Nanobody variants against a YokE-like PH domain

The starting design is a 120-residue nanobody that sits across the strands of a YokE-like PH domain-containing protein from Bacillaceae, using all three CDR loops and part of its framework.

Target sequence: MLYRHSYYCVTRSIHNGQQLYQEEECYLILSEDKITTDRNVFDLKHVFDMSYKDTVGLYGFLYLHTNKGVFSYNVKHAPDELIQIFHSLK

Starting nanobody: QVQLVESGGGLVQAGGSLRLSCAASGSTSGIHFMGWYRQAPGKQRELVAAITNSGRLAYGDFVKGRFTISRGNAKNTVYLQMNSLSVEDTAVYYCAAFDLDEPGEEALYWGQGTQVTVSS

Predicted complex (target, then binder):
Amino acid sequence: MLYRHSYYCVTRSIHNGQQLYQEEECYLILSEDKITTDRNVFDLKHVFDMSYKDTVGLYGFLYLHTNKGVFSYNVKHAPDELIQIFHSLK
Amino acid sequence: QVQLVESGGGLVQAGGSLRLSCAASGSTSGIHFMGWYRQAPGKQRELVAAITNSGRLAYGDFVKGRFTISRGNAKNTVYLQMNSLSVEDTAVYYCAAFDLDEPGEEALYWGQGTQVTVSS
């Protein structure tokens, strides 16, 4: 494990006519040859880029750009070090 | 919104070459990368080539040096030079653009696709 970054799985539900947000803390783990999340294991050679979009809301978005498409993750902290380490391995 | 217009597909004999092009129009300032994915019948869509706004390149494993992606002078156009084509390269080739200013799952825009058919 070279780096771990928290992301959040968010569920919206309706309670008494109001939206309720529930979140579970999950981890994106970067190793020398893989990126591992709670739902996917990516071979690092198949992830050609990472990018981040900051927002004014609770979460920003971390994106993995892969041979199968783009995967997004809700993050509370800018993933600058994760992206730097990722690019050092490419 | 981003619109993608593809050209350059067609029928070619094995060993031949084709050049695909894709032009992006609309709100293009947020485009983070442009590239090509392909899908053959009964197979999953797979990356062919991508170029980021910073100039990073990616190629699918099957490309093996036969294809080259490049960016036009205006940076809203990408080209895919495909050489040494074989029957396994027969697929619909889709231009794709990722717009970082459109967060969420709908940030990836697709062209209509162009058929590439390689005959033996």

All structures and binding effects here are computed rather than measured, and they may be mistaken. Numbering is sequential along each chain and follows no antibody scheme.

In CDR1, H32 hydrogen-bonds to target D49, and F33 rests on target F48, H65 and V70. Binder L47, A50 and A58 also surround target F48, while binder R56 reaches target H87. In CDR3, F98 covers target Y63, H65 and V70, and D101 forms a salt bridge with target K53. Framework residues Y37, L47 and D61 add hydrogen bonds.

Round 1. F33→Y + L100→V scores below the starting design. The changes add a hydroxyl to the ring beside target F48, H65 and V70, and shorten the side chain lying against target S51, K53 and Y63. The variant cannot be placed reliably on the target, so its new contacts are unknown.

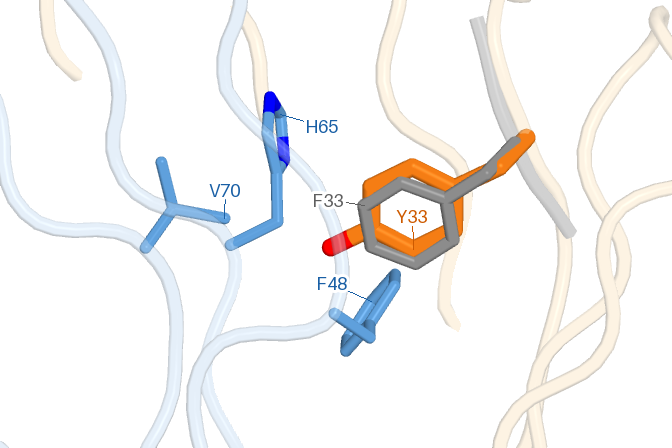
Binder F33→Y, with the old side chain in gray, the new one in orange, and target F48, H65 and V70 in blue. Dashes in these pictures mark polar contacts in a single prediction; the text goes by what most predictions agree on, which may be fewer bonds.

Round 2. T52→K + L100→Q scores about level with the start, which is kept. Binder T52 only grazes target D49, whereas lysine forms a salt bridge with it. Glutamine gives up the leucine's packing and hardly reaches target K53, and binder H32 loses contact with target S51 and H65. The gains and losses may cancel.

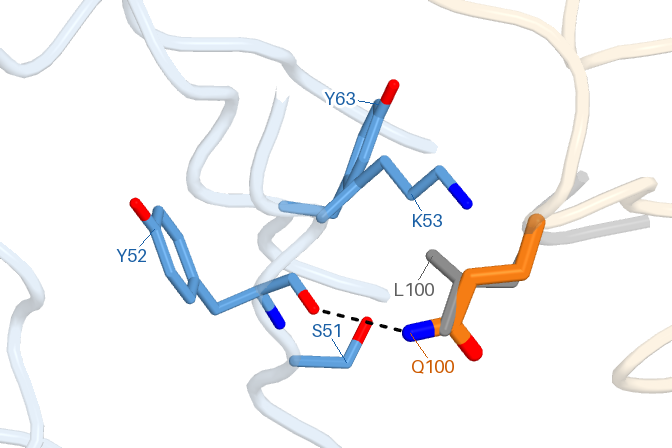
Binder L100→Q beside target S51, Y52, K53 and Y63.

Round 3. T52→S + L108→F is a far poorer predicted binder than the start. Serine trims a residue at the edge of target D49, and phenylalanine replaces a leucine resting on target V70. The rigid ring may fit badly there, but the modelled complex is too uncertain to tell.

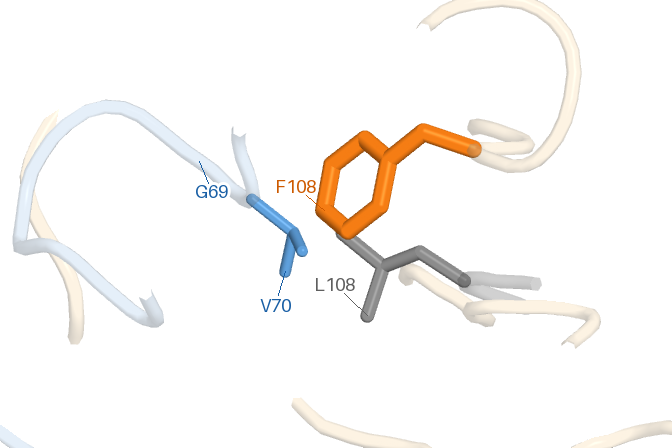
Binder L108→F near target G69 and V70.

Round 4. R56→F + D101→T scores below the start. The changes remove the arginine lying against target H87 and the negative charge paired with target K53. Either loss could matter, and no dependable binding arrangement emerges to separate them.

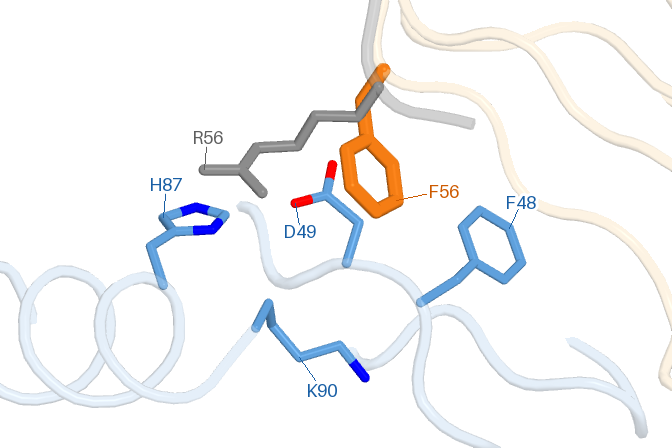
Binder R56→F with target F48, D49, H87 and K90.

Round 5. With A50→K + F98→L, the design falls far below the start. A long, charged side chain replaces the alanine against target F48, and the ring over target Y63, H65 and V70 is gone. Crowding and lost aromatic packing are both plausible, though the variant's placement is unresolved.

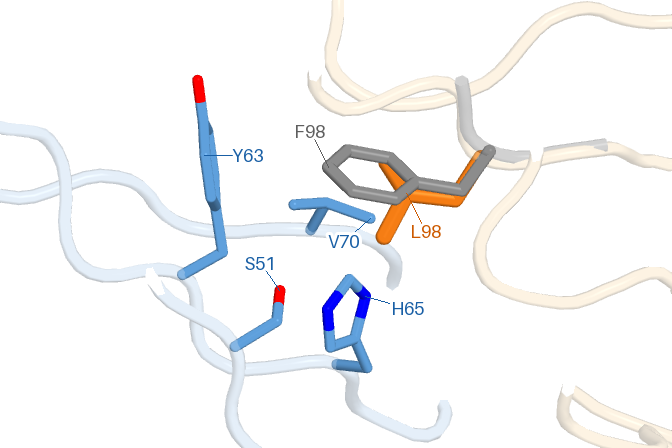
Binder F98→L, laid onto the earlier design's pose, with target S51, Y63, H65 and V70.

Round 6. A58→G + G104→Y is a better predicted binder than the start, and both changes carry forward. Binder G104 offers only a backbone hydrogen bond to target Y63, while tyrosine lies against target Y63, V70 and S72 and hydrogen-bonds to the V70 backbone. Binder G58 largely withdraws from target F48, which binder T52 now contacts. The added packing may outweigh the loss of the salt bridge to target K53 and of framework hydrogen bonds to target T66 and N67, but neither change is tested alone.

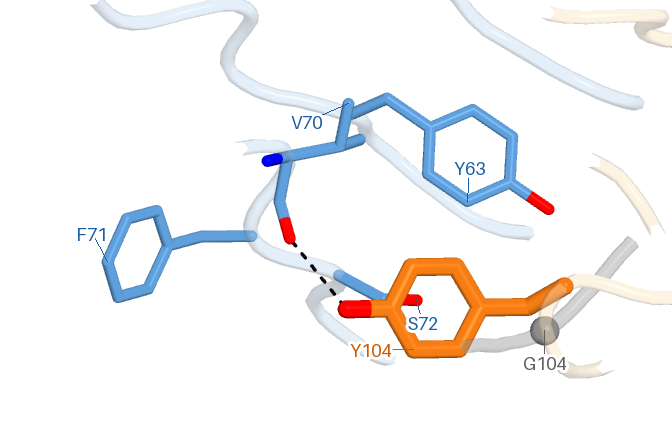
Binder G104→Y beside target Y63, V70, F71 and S72.

Round 7. F98→Y + D101→F scores far below the best design so far, from round 6. Binder D101 by now only brushes target K53, whereas F98 sits against target Y63, H65 and V70. Burying a hydroxyl there could be costly, but without a trustworthy structure the new ring at binder position 101 is also suspect.

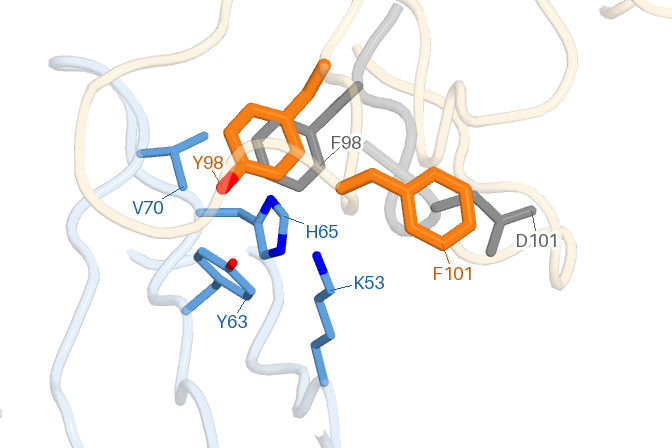
Binder F98→Y + D101→F with target K53, Y63, H65 and V70.

Round 8. H32→M + L57→W is a much poorer predicted binder than the round 6 design. Methionine cannot replace the histidine's hydrogen bond to target D49, and tryptophan adds bulk where leucine scarcely meets target F48. How this variant would sit remains unclear.

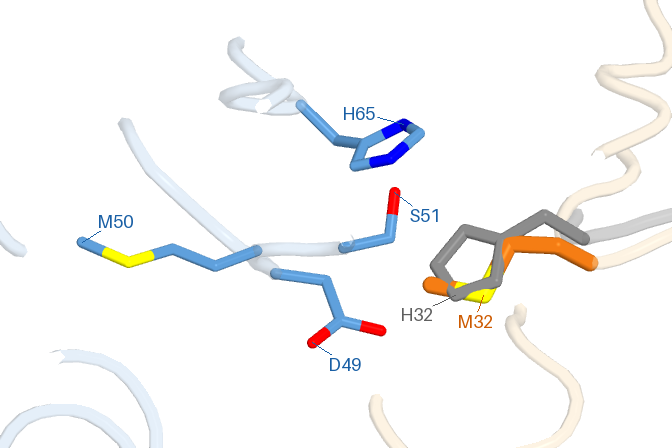
Binder H32→M near target D49, M50, S51 and H65.

Round 9. H32→Y + Y104→P roughly ties with the round 6 design, which stays. Binder Y32 keeps the hydrogen bond to target D49 and the contacts with target S51 and H65, suggesting that another polar ring can serve. Proline loses the hydrogen bond to target V70 but rests on target F61, Y63 and S72, and the salt bridge to target K53 returns.

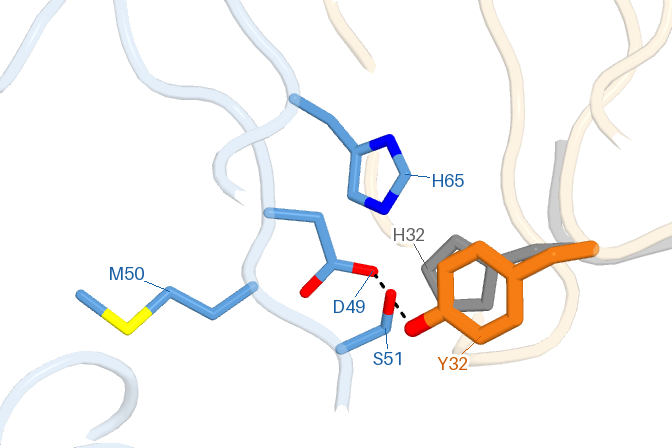
Binder H32→Y near target D49, M50, S51 and H65.

Round 10. F33→W + Y104→P scores above the round 6 design and becomes the best design so far. Tryptophan keeps the packing on target F48 and H65, gives up target V70, and adds a hydrogen bond to H65 that a phenylalanine ring cannot make. Proline again trades target V70 for F61, while binder L47 and D101 regain their bonds to target N67 and K53. Comparison with round 9 points toward the tryptophan, although that round also alters binder H32.

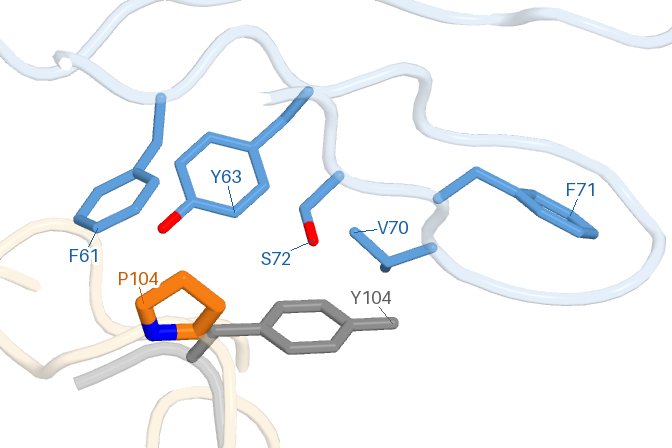
Binder Y104→P with target F61, Y63, V70, F71 and S72.

Round 11. W33→S + L100→V is a poorer predicted binder than the round 10 design. Valine preserves the leucine's contacts with target K53 and Y63, but serine leaves target F48 and hardly reaches H65. Binder T52 and S54 take over from H32 in hydrogen-bonding to target D49, apparently without making up for the lost packing.

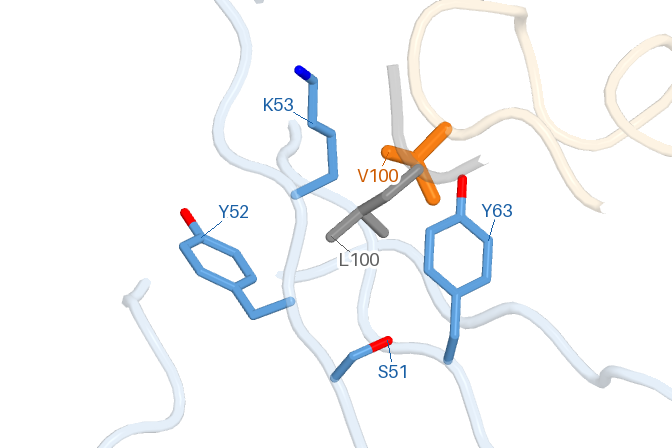
Binder L100→V beside target S51, Y52, K53 and Y63.

Round 12. G58→E + L100→V drops far below the round 10 design. Glutamate presses on target F48, which glycine only skims, placing a charge against a nonpolar ring at a likely cost. Valine this time makes little contact with target K53, and binder H32 and T52 also lose packing.

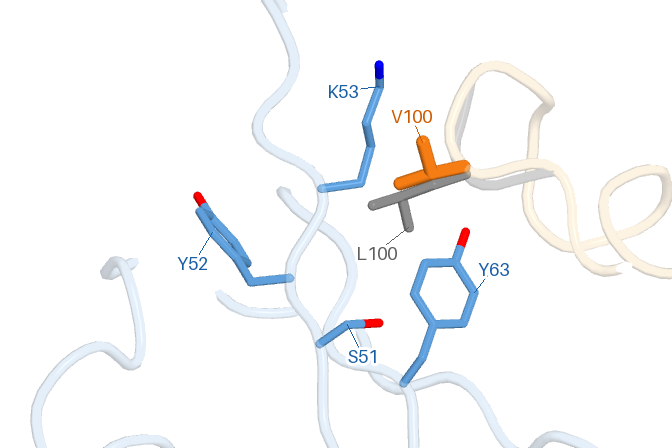
Binder L100→V with target S51, Y52, K53 and Y63.

Round 13. T52→L + F98→L scores far below the best design so far. Binder L52 touches target F48 and D49, as threonine does. Binder L98 keeps target H65 and V70 but no longer reaches Y63, and packing on target H87 and K53 is lost elsewhere. Together with round 5, this suggests that position 98 needs its ring.

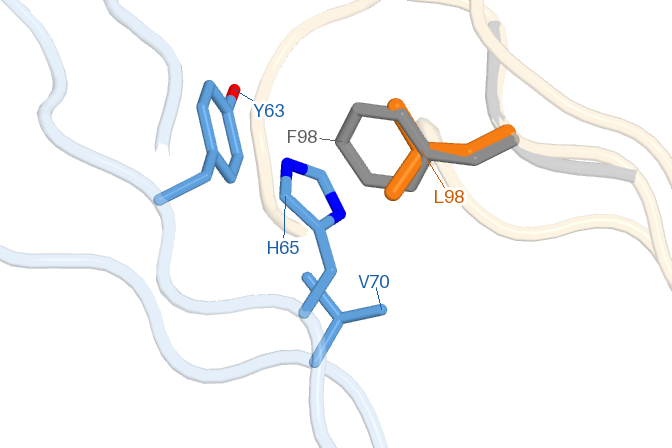
Binder F98→L against target Y63, H65 and V70.

Round 14. W33→L + R56→T gives a far poorer predicted binder than the round 10 design. Leucine still contacts target F48 and H65 but lacks the tryptophan's hydrogen bond. Arginine both lies against and hydrogen-bonds to target H87, whereas the short threonine merely grazes target F48. Losing that reach may account for part of the drop.

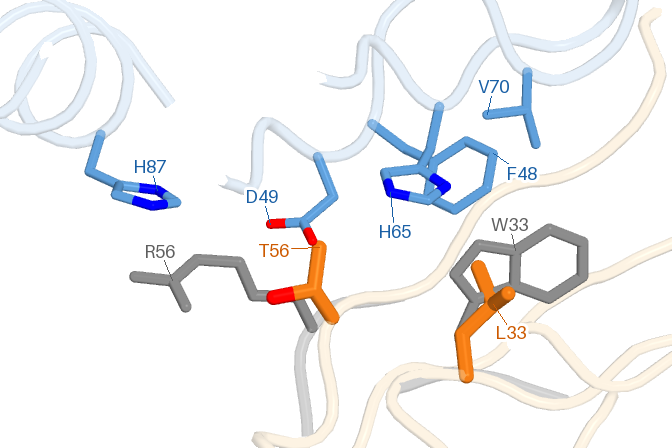
Binder W33→L + R56→T with target F48, D49, H65, V70 and H87.

Round 15. F98→W + P104→L scores below the round 10 design. Tryptophan meets the same target residues as phenylalanine, while leucine exchanges the proline's contacts with target F61 and S72 for V70. Binder L47 loses its backbone bond to target N67, so the larger side chains may shift the nanobody's seating.

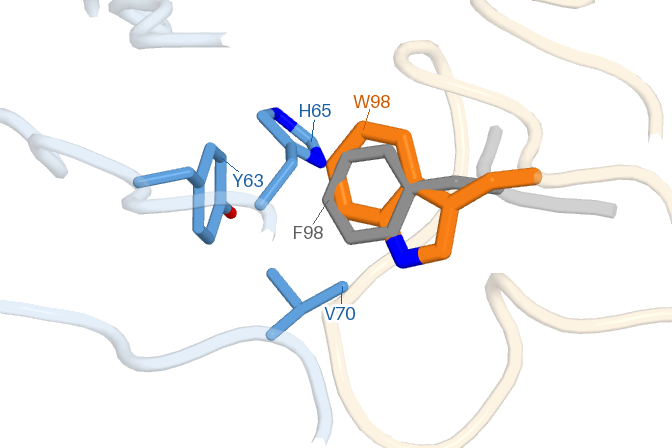
Binder F98→W against target Y63, H65 and V70.

Round 16. W33→L + L100→D scores about the same as the round 10 design and is not adopted. Leucine again rests on target F48 and H65 without a hydrogen bond. Aspartate leaves target Y63 but stays beside the oppositely charged K53, and binder T52 and S54 gain hydrogen bonds to target D49, which may compensate. That L33 is tolerated here casts suspicion on R56→T in round 14.

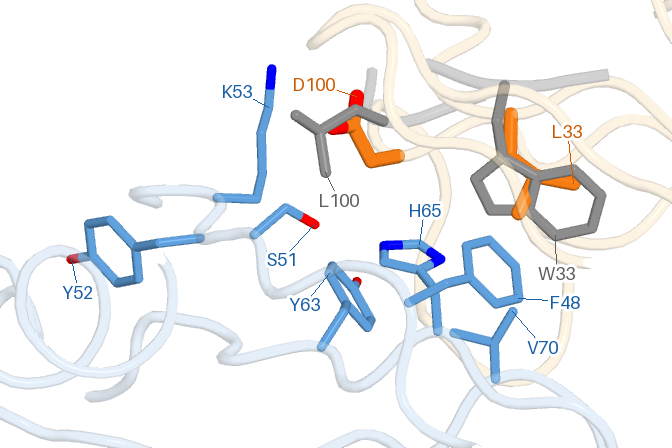
Binder W33→L + L100→D with target residues including F48, K53, Y63 and H65.

The best design overall comes from round 10. It carries F33→W + A58→G + G104→P and is a far better predicted binder than the start, with a confidently modelled interface.

Final nanobody: QVQLVESGGGLVQAGGSLRLSCAASGSTSGIHWMGWYRQAPGKQRELVAAITNSGRLGYGDFVKGRFTISRGNAKNTVYLQMNSLSVEDTAVYYCAAFDLDEPPEEALYWGQGTQVTVSS

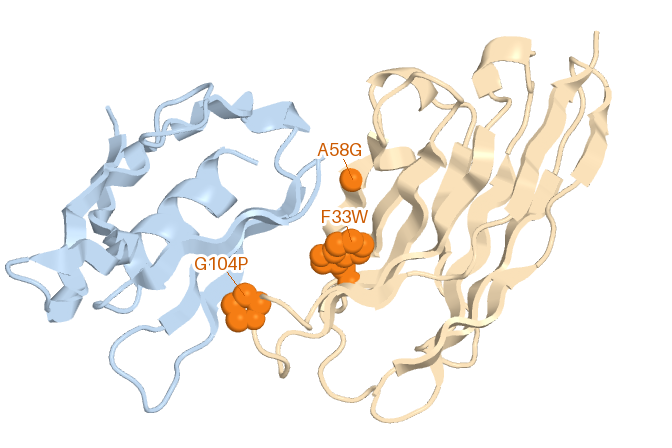
The whole final complex, with the target in pale blue, the binder in pale orange and side chains that differ from the start as orange spheres.

The predictions favor a binder that covers target F48, Y63, H65 and V70 with closely fitting, largely nonpolar side chains. Binder position 98 appears to want phenylalanine, since every variant with leucine, tyrosine or tryptophan there scores lower. Position 33 suits tryptophan, with leucine tolerated in one setting. Position 104 suits proline or tyrosine against target Y63 and S72, and positions 50 and 58, beside target F48, seem best kept small.

Around this core, the predictions favor a hydrogen-bonding ring at binder position 32 for target D49, arginine at 56 for target H87, and aspartate at 101 near target K53. In the best design, framework Y37, L47 and D61 also hold target T66, N67 and H46. Binder position 100 seems less tied to hydrophobicity, as variants with glutamine or aspartate hold level. The changes to avoid appear to be long charged residues at 50 or 58, a very small residue at 33, and replacement of binder F98 or R56. Because every round pairs two changes, each of these preferences is an inference.